Nanobody variants against helicase BlpT

The starting design is a nanobody that sits against a helical face of its target, helicase BlpT, and an adjoining loop. All structures and binding outcomes here are predicted rather than measured.

Target sequence: MEDKELITNATQLLSELNKSFQSCKQGRADDIRLQELQNTTLQELKKAEKLNNSILIDLEKFYQRTSLLIGLGSLKLNDQARTAWRNYDKFHYEHVKHVLTLYGPVFGF

Starting nanobody: QLQLVESGGGLVQAGGSMRLSCAASRNDGNYVMGWHRQAPGKQRELVAKIFGTLTEYADSVKGRFTISRDNTKNTVYLQMNSLKVEDTAVYYCAAFDTETQRFYWGQGTQVTVSS

Modelled complex:
């Protein structure tokens, strides 16, 4: 039950980020990259039945690549999208980062 | 608080190379690190950024500049090759803390490219 609920929560958080992002995206390169990251990650979450290593890697890739787009760059998020991102960041810290840390630095992040 | 100290700037002839270094005071953070530059009379612009193994560059420096990170020394580097006079600027090391959403800036180092 915990895994199914975690996948549902991740899906809801990314869907809210995607929804809020629609109101502030302007078609710049970073906007297109973030849209593609969201679409790809949401597709994998919809297929998932449990929070396995493959899904954890997808969620970490989304976190890392979105953080790069937000940090020191030209991606512009409104307050709604920034709040949605911080909610995902909290979920990632609590449920993804800890599990991946147990596997060690096998990912390129 | 995170402190950033740049080094390696100076005078170089066009076509030459230079490496900038940015020493960070902490190695415990989850930071997007990078370099911005500001030429006289111009706005500060992003040059390059790195997060883990992911990198991104401004179009004007792609293929000429390389950002890299040495985690054992808490240091980020900017290797600048095939330098042009238009690369003349003050170069600032910067960091974005992904957990607190705070930005940190170094004092800057002057790079002057002469023809």
């Amino acid at each position: 039950m915990e895994d199914k609920e975690l996948i549902t929560n991740a899906t809801q958080l990314l869907s809210e980020l995607n929804k809020s992002f629609q109101s502030c995206k302007q078609g710049r390169a970073d906007d297109i990259r973030l849209q593609e990251l969201q679409n790809t990650t949401l597709q994998e979450l919809k297929k998932a039945e449990k929070l396995n290593n493959s899904i954890l890697i997808d969620l970490e890739k989304f976190y890392q690549r979105t953080s790069l787009l937000i940090g020191l760059g030209s991606l512009k998020l409104n307050d709604q999208a920034r709040t949605a991102w911080r909610n995902y960041d909290k979920f990632h810290y609590e449920h993804v980062k800890h599990v991946l840390t147990l596997y060690g630095p096998v990912f390129g992040f | 608080q995170l402190q950033l100290v740049e080094s390696g700037g100076g005078l170089v002839q066009a076509g030459g190379s230079m490496r900038l270094s940015c020493a960070a005071s902490r190695n415990d953070g989850n930071y997007v690190m990078g370099w911005h530059r500001q030429a006289p009379g111009k706005q500060r612009e992003l040059v390059a950024k790195i997060f883990g193994t992911l990198t991104e560059y401004a179009d004007s420096v792609k293929g000429r500049f390389t950002i890299s990170r040495d985690n054992t020394k808490n240091t980020v580097y900017l290797q600048m090759n095939s330098l042009k006079v238009e690369d003349t600027a003050v170069y600032y090391c910067a960091a974005f803390d992904t957990e607190t959403q705070r930005f940190y800036w170094g004092q800057g180092t002057q790079v002057t490219v002469s023809s």

Numbering runs sequentially along each chain, not by an antibody scheme. The binder's Val32, His36, Leu46, Lys49, Ala94, Phe96 and Phe103 surround Leu72 in the target's loop, while its second binding loop, CDR2, covers the helix bearing Tyr63 and Leu68. Edits are always to the binder, and each variant builds on the running best, initially the starting design.

The first variant carries p.Lys49Ile and p.Phe51Tyr in CDR2. Lys49 hydrogen-bonds to the target backbone at Leu68 and Gly71; Phe51 lies against target Tyr63, Gln64, Ser67 and Leu68. Which is predicted to bind more tightly, this variant or the running best?

Result: The running best. The variant has no reliable pose. Isoleucine cannot make lysine's hydrogen bonds, though tyrosine's added hydroxyl may also interfere.

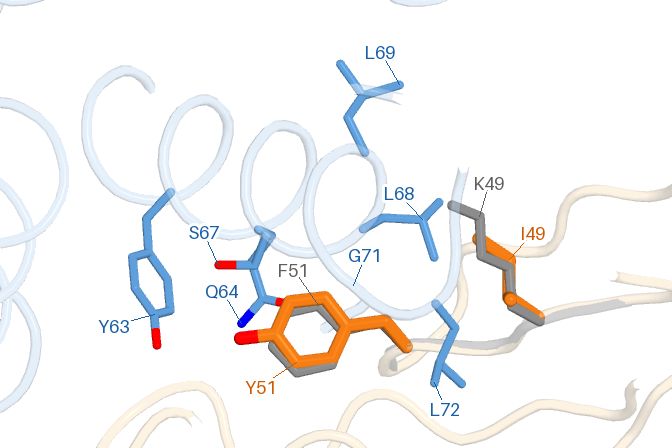
Edits p.Lys49Ile and p.Phe51Tyr overlaid on the earlier pose near target Tyr63, Leu68 and Gly71, with old side chains gray, new ones orange and target residues blue. Dashes in these pictures mark polar contacts in a single prediction; some don't hold up in repeat predictions, and the text doesn't count them.

Next come p.Phe51Trp, enlarging the ring on that helix, and p.Glu56Gln, neutralizing a residue salt-bridged to target Arg33. What is the predicted binding consequence?

Result: Decline. No convincing placement emerges. Crowding, the lost charge or both could be responsible.

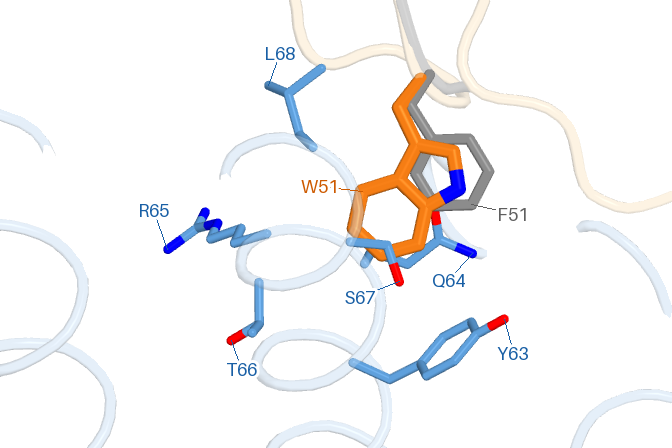
Edit p.Phe51Trp overlaid on the earlier pose beside target Tyr63 through Leu68.

Edit p.Glu56Ser replaces the same salt-bridging residue, while p.Thr98Leu in CDR3 replaces a hydrogen-bond partner of target Tyr63. How does predicted binding shift, if at all?

Result: It shifts downward. The pose is uncertain, plausibly because both polar links are removed.

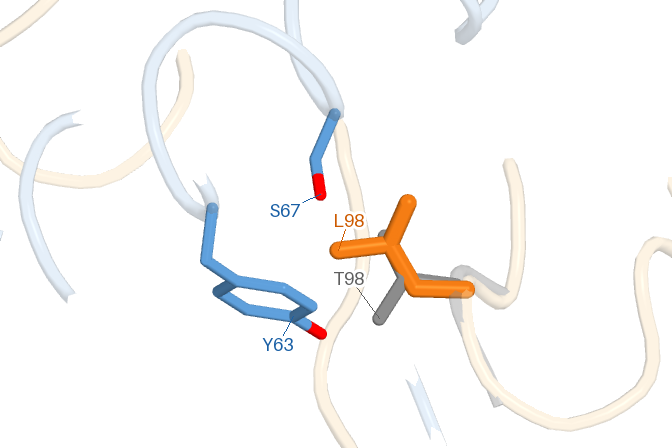
Edit p.Thr98Leu overlaid on the earlier pose near target Tyr63 and Ser67.

Here p.Lys49Ile accompanies p.Ala94Leu in CDR3. Both original residues touch target Leu72. Is this variant predicted to be the better binder?

Result: No, predicted worse. It finds no dependable position. Lysine's hydrogen bonds are again unavailable, and leucine may overfill the space beside target Leu72.

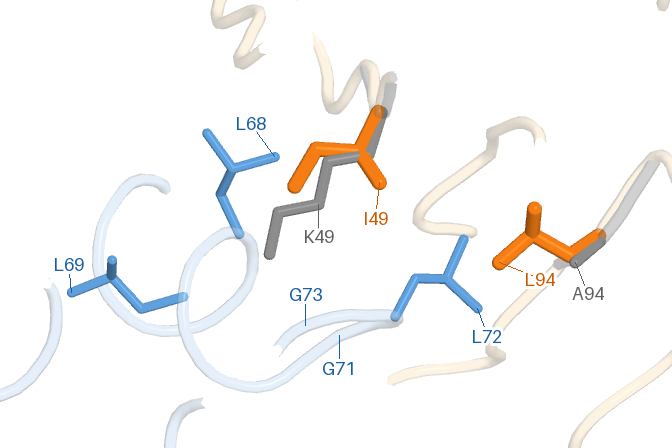
Edits p.Lys49Ile and p.Ala94Leu overlaid on the earlier pose near target Leu68, Gly71 and Leu72.

Alone, p.Glu56Gly removes a side chain that pairs with target Arg33 but lies near the like-charged Asp30. Between variant and running best, which has the tighter modelled binding?

Result: The running best. The variant's placement is unresolved. The salt bridge probably outweighs the repulsion, although glycine may also loosen the backbone.

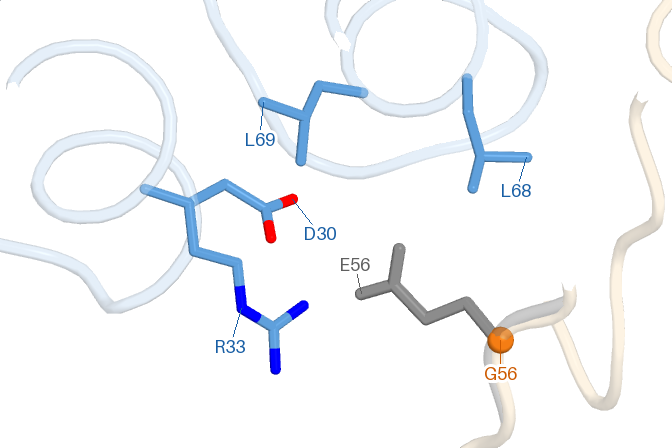
Edit p.Glu56Gly overlaid on the earlier pose near target Asp30 and Arg33.

Edit p.Asp97Pro changes a CDR3 residue with no consistent target contact. What verdict describes the predicted effect on binding?

Result: Improvement. It is large, and the edit is carried forward. Pro97 makes no lasting contact either, but binder Thr98 gains a hydrogen bond to target Asp89, Glu99's backbone to target Arg86, and Gln101 to the backbone of target Arg82. Proline restricts backbone motion and may hold the loop in a suitable shape.

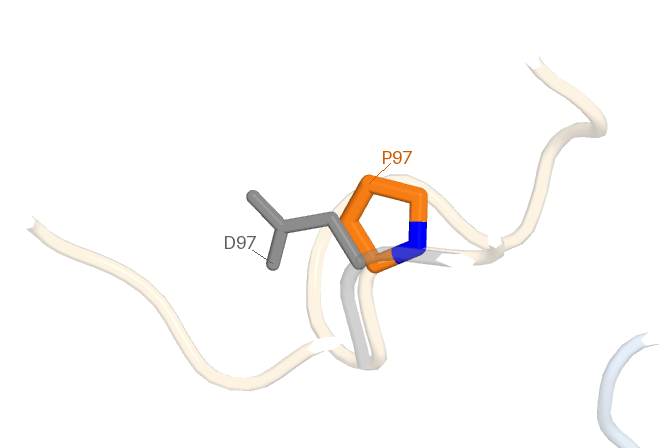
Edit p.Asp97Pro, with no target residue close enough to draw.

Now p.Asn30Arg in CDR1 joins p.Glu99Gly. Asn30 only grazes target Tyr63, and Glu99 bonds through its backbone to target Arg86. Does computed binding shift?

Result: It doesn't shift appreciably, so neither edit is kept. Gly99 retains the backbone bond, while Arg30 forms a salt bridge with target Asp89 and rests against Tyr93. The contacts do not explain the lack of gain.

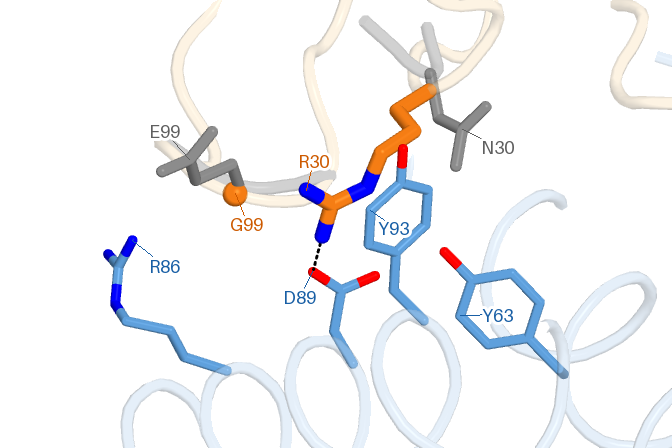
Edits p.Asn30Arg and p.Glu99Gly with target Tyr63, Arg86, Asp89 and Tyr93.

Another variant pairs p.Asn30Arg with p.Gly52Ala, where the CDR2 glycine just brushes target Gln64. Is it predicted to bind better?

Result: Yes, predicted better, and both edits are kept. Arg30 again meets target Asp89 and Tyr93, and hydrogen-bonds to Tyr63. Ala52 settles against target Gln64, though binder His36 loses target Leu72. Alanine's methyl may fill a small gap, but neither edit is tested alone.

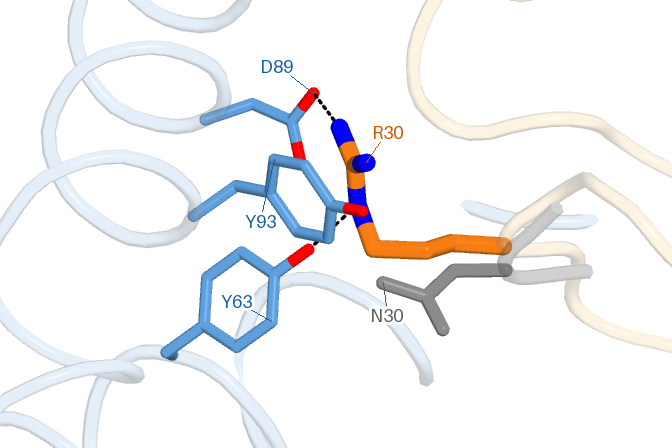
Edit p.Asn30Arg with target Tyr63, Asp89 and Tyr93.

Edit p.Phe96Trp enlarges a CDR3 ring lying over target Ile70, Gly71 and Leu72. Which is expected to bind more tightly, variant or running best?

Result: Neither; they look equivalent, and Phe96 stays. Tryptophan touches the same residues, suggesting that phenylalanine already covers this patch.

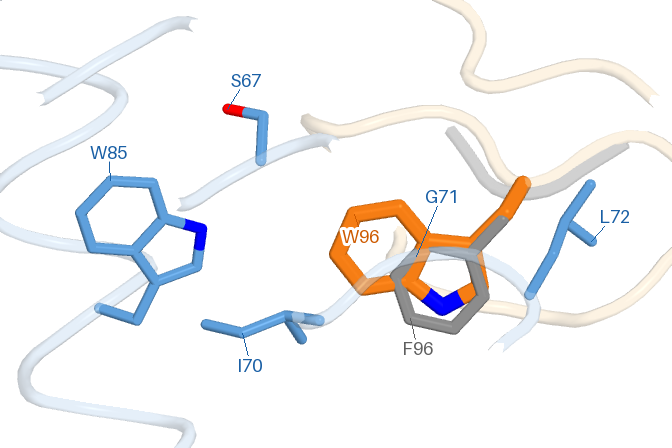
Edit p.Phe96Trp with target Ile70, Gly71 and Leu72.

Also in CDR3, p.Gln101Tyr replaces a residue bonded to the backbone of target Arg82, and p.Phe103Thr shrinks one touching target Leu72. What happens to predicted binding?

Result: Improvement. Both edits are carried forward. Tyr101 lies against target Ile70 and Arg82, and Thr103 still reaches Leu72. Binder His36 regains target Leu72, and Phe51 and Ala52 meet target Phe109, while the hydrogen bonds from binder Thr98 and Glu99 disappear. Broader packing apparently outweighs those losses.

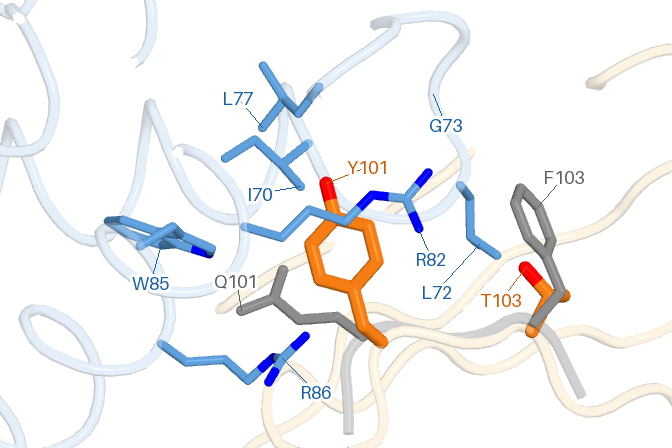
Edits p.Gln101Tyr and p.Phe103Thr with target Ile70, Leu72 and Arg82.

Edit p.Arg30Met replaces the partner of target Asp89 and Tyr93, while p.Ala95Val enlarges a CDR3 residue that skims target Leu72. Which way, if any, does modelled binding move?

Result: Downward. Met30 has no stable contact, and Val95 remains marginal. Binder Phe51 and Ala52 lose target Phe109 and Thr98 loses target Arg86, although Thr53 and Leu54 reach target Gly108 and Phe109, respectively. Losing arginine's contacts may contribute.

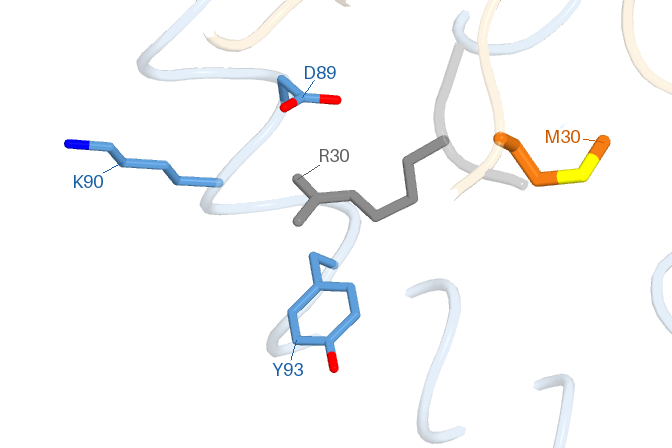
Edit p.Arg30Met with target Asp89, Lys90 and Tyr93.

The same arginine changes in p.Arg30Tyr, alongside p.Phe51Pro at the ring spanning the target's Tyr63 helix and Phe109. Is this predicted to be the better binder?

Result: No, predicted far worse, with no trustworthy pose. Proline removes a broad aromatic surface and may distort CDR2, but tyrosine's share is unknown.

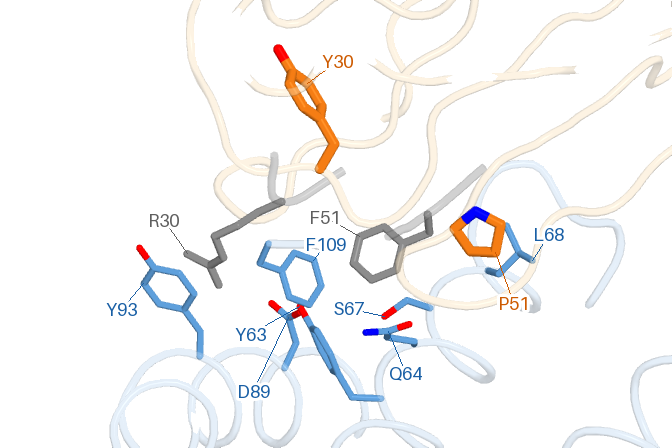
Edits p.Phe51Pro and p.Arg30Tyr overlaid on the earlier pose near target Tyr63, Leu68, Asp89 and Tyr93.

Edit p.Lys49Glu reverses the charge facing the target backbone at Leu68 and Gly71; p.Thr55Ile alters a CDR2 residue in faint contact with target Leu68. Does the variant or the running best have the higher predicted affinity?

Result: The running best, by far. The variant cannot be placed with confidence. Backbone carbonyl oxygens favor a positive hydrogen-bond donor, so glutamate is a likely mismatch, though it is not tested alone.

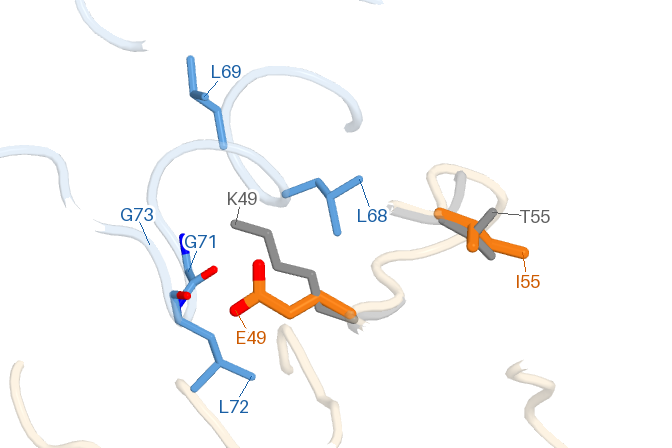
Edits p.Lys49Glu and p.Thr55Ile overlaid on the earlier pose near target Leu68, Gly71 and Leu72.

Edit p.Arg30Gly removes the side chain reaching target Asp89 and Tyr93, and p.Leu54Ile reshapes a CDR2 contact with target Gln64 and Arg65. What is the expected binding consequence?

Result: Decline. Ile54 adds target Leu68 and Phe109, but Gly30 holds nothing steadily. Binder Phe51 loses target Phe109, and Thr98 loses target Trp85 and Arg86. The losses seem to dominate.

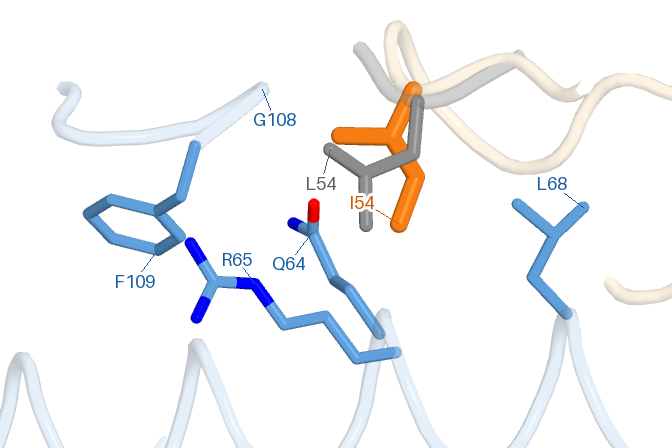
Edit p.Leu54Ile with target Gln64, Arg65, Leu68 and Phe109.

Together, p.Arg30Asn and p.Glu56Asp shorten the residues salt-bridged to target Asp89 and Arg33. Is there any shift in predicted binding?

Result: It shifts downward. Asn30 only grazes target Tyr63 and Lys97, and Asp56 target Leu68. Binder Ala52 and Thr98 also lose packing. Both bridges vanish; aspartate keeps its charge but probably lacks the reach.

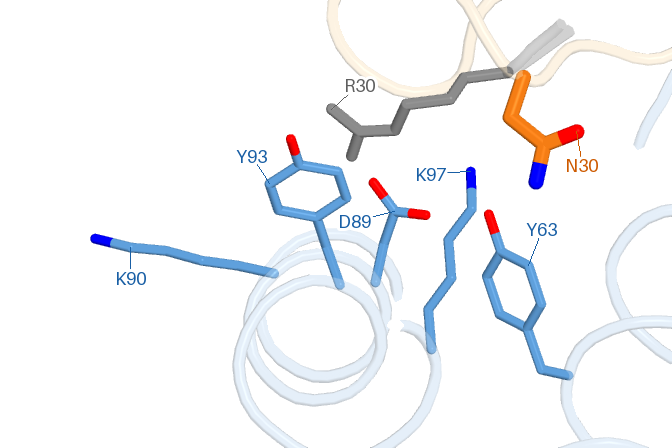
Edit p.Arg30Asn with target Tyr63, Asp89, Tyr93 and Lys97.

Edit p.Val32Ile enlarges a CDR1 contact with target Leu68, Gly71 and Leu72, while p.Phe51Val removes the ring beside target Tyr63 and Phe109. Is the variant expected to bind better?

Result: No, predicted far worse. Ile32 keeps the same partners, but Val51 misses target Tyr63 and Phe109, and Ala52 also loses Phe109. New contacts from binder Lys49, Leu54 and Glu99 do not compensate. The missing ring is the likelier cause.

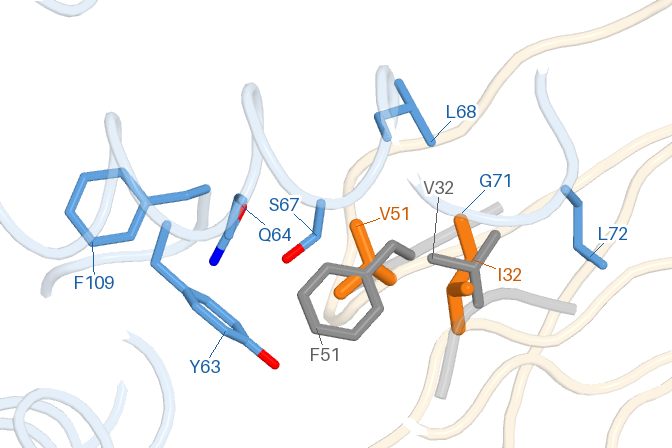
Edits p.Phe51Val and p.Val32Ile with target Tyr63, Leu68, Leu72 and Phe109.

By itself, p.Arg30His puts a small ring where arginine meets target Asp89 and Tyr93. Which is modelled to bind more tightly, variant or running best?

Result: Neither; they look comparable, and Arg30 stays. His30 rests against target Tyr93 and hydrogen-bonds to it, while binder Phe51 and Ala52 lose target Phe109. The salt bridge therefore seems replaceable when Tyr93 remains engaged.

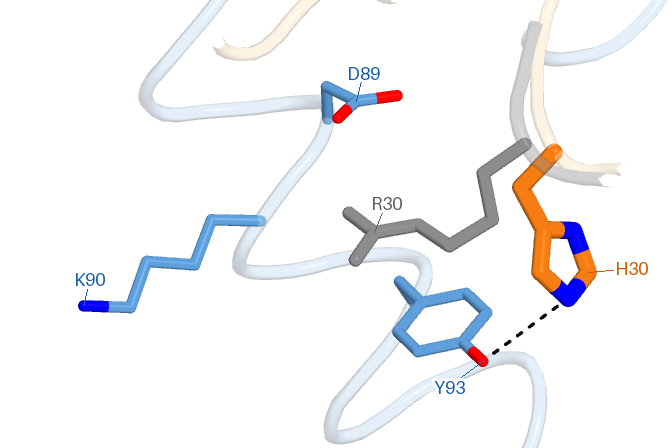
Edit p.Arg30His with target Asp89, Lys90 and Tyr93.

The best design overall carries p.Asn30Arg, p.Gly52Ala, p.Asp97Pro, p.Gln101Tyr and p.Phe103Thr. It has a confidently modelled interface and is predicted to bind far better than the start.

Final sequence: QLQLVESGGGLVQAGGSMRLSCAASRNDGRYVMGWHRQAPGKQRELVAKIFATLTEYADSVKGRFTISRDNTKNTVYLQMNSLKVEDTAVYYCAAFPTETYRTYWGQGTQVTVSS

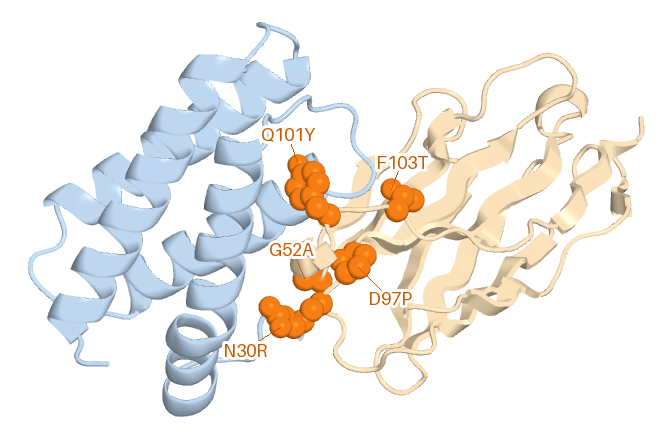
The final complex, with the target pale blue, the binder pale orange and side chains that differ from the start as orange spheres.

The predictions favor a binder that encloses target Leu72 with largely nonpolar surface, here from Val32, Ala94 and Phe96, with His36 and Thr103 alongside. In CDR2 they favor Lys49 donating hydrogen bonds to the target backbone, Phe51 spanning the helix with a small Ala52 beside it, and Glu56 reaching target Arg33. Binder position 30 suits arginine or histidine against target Tyr93. In CDR3, Pro97 gives the clearest single gain, probably through loop shape, and Tyr101 paired with Thr103 extends the packing.

The predictions disfavor removing the binder's Glu56, and every variant replacing Lys49 or Phe51 fares worse, though always with a second edit. They give no reason to enlarge Phe96, and they caution against trading these central contacts for extra ones elsewhere.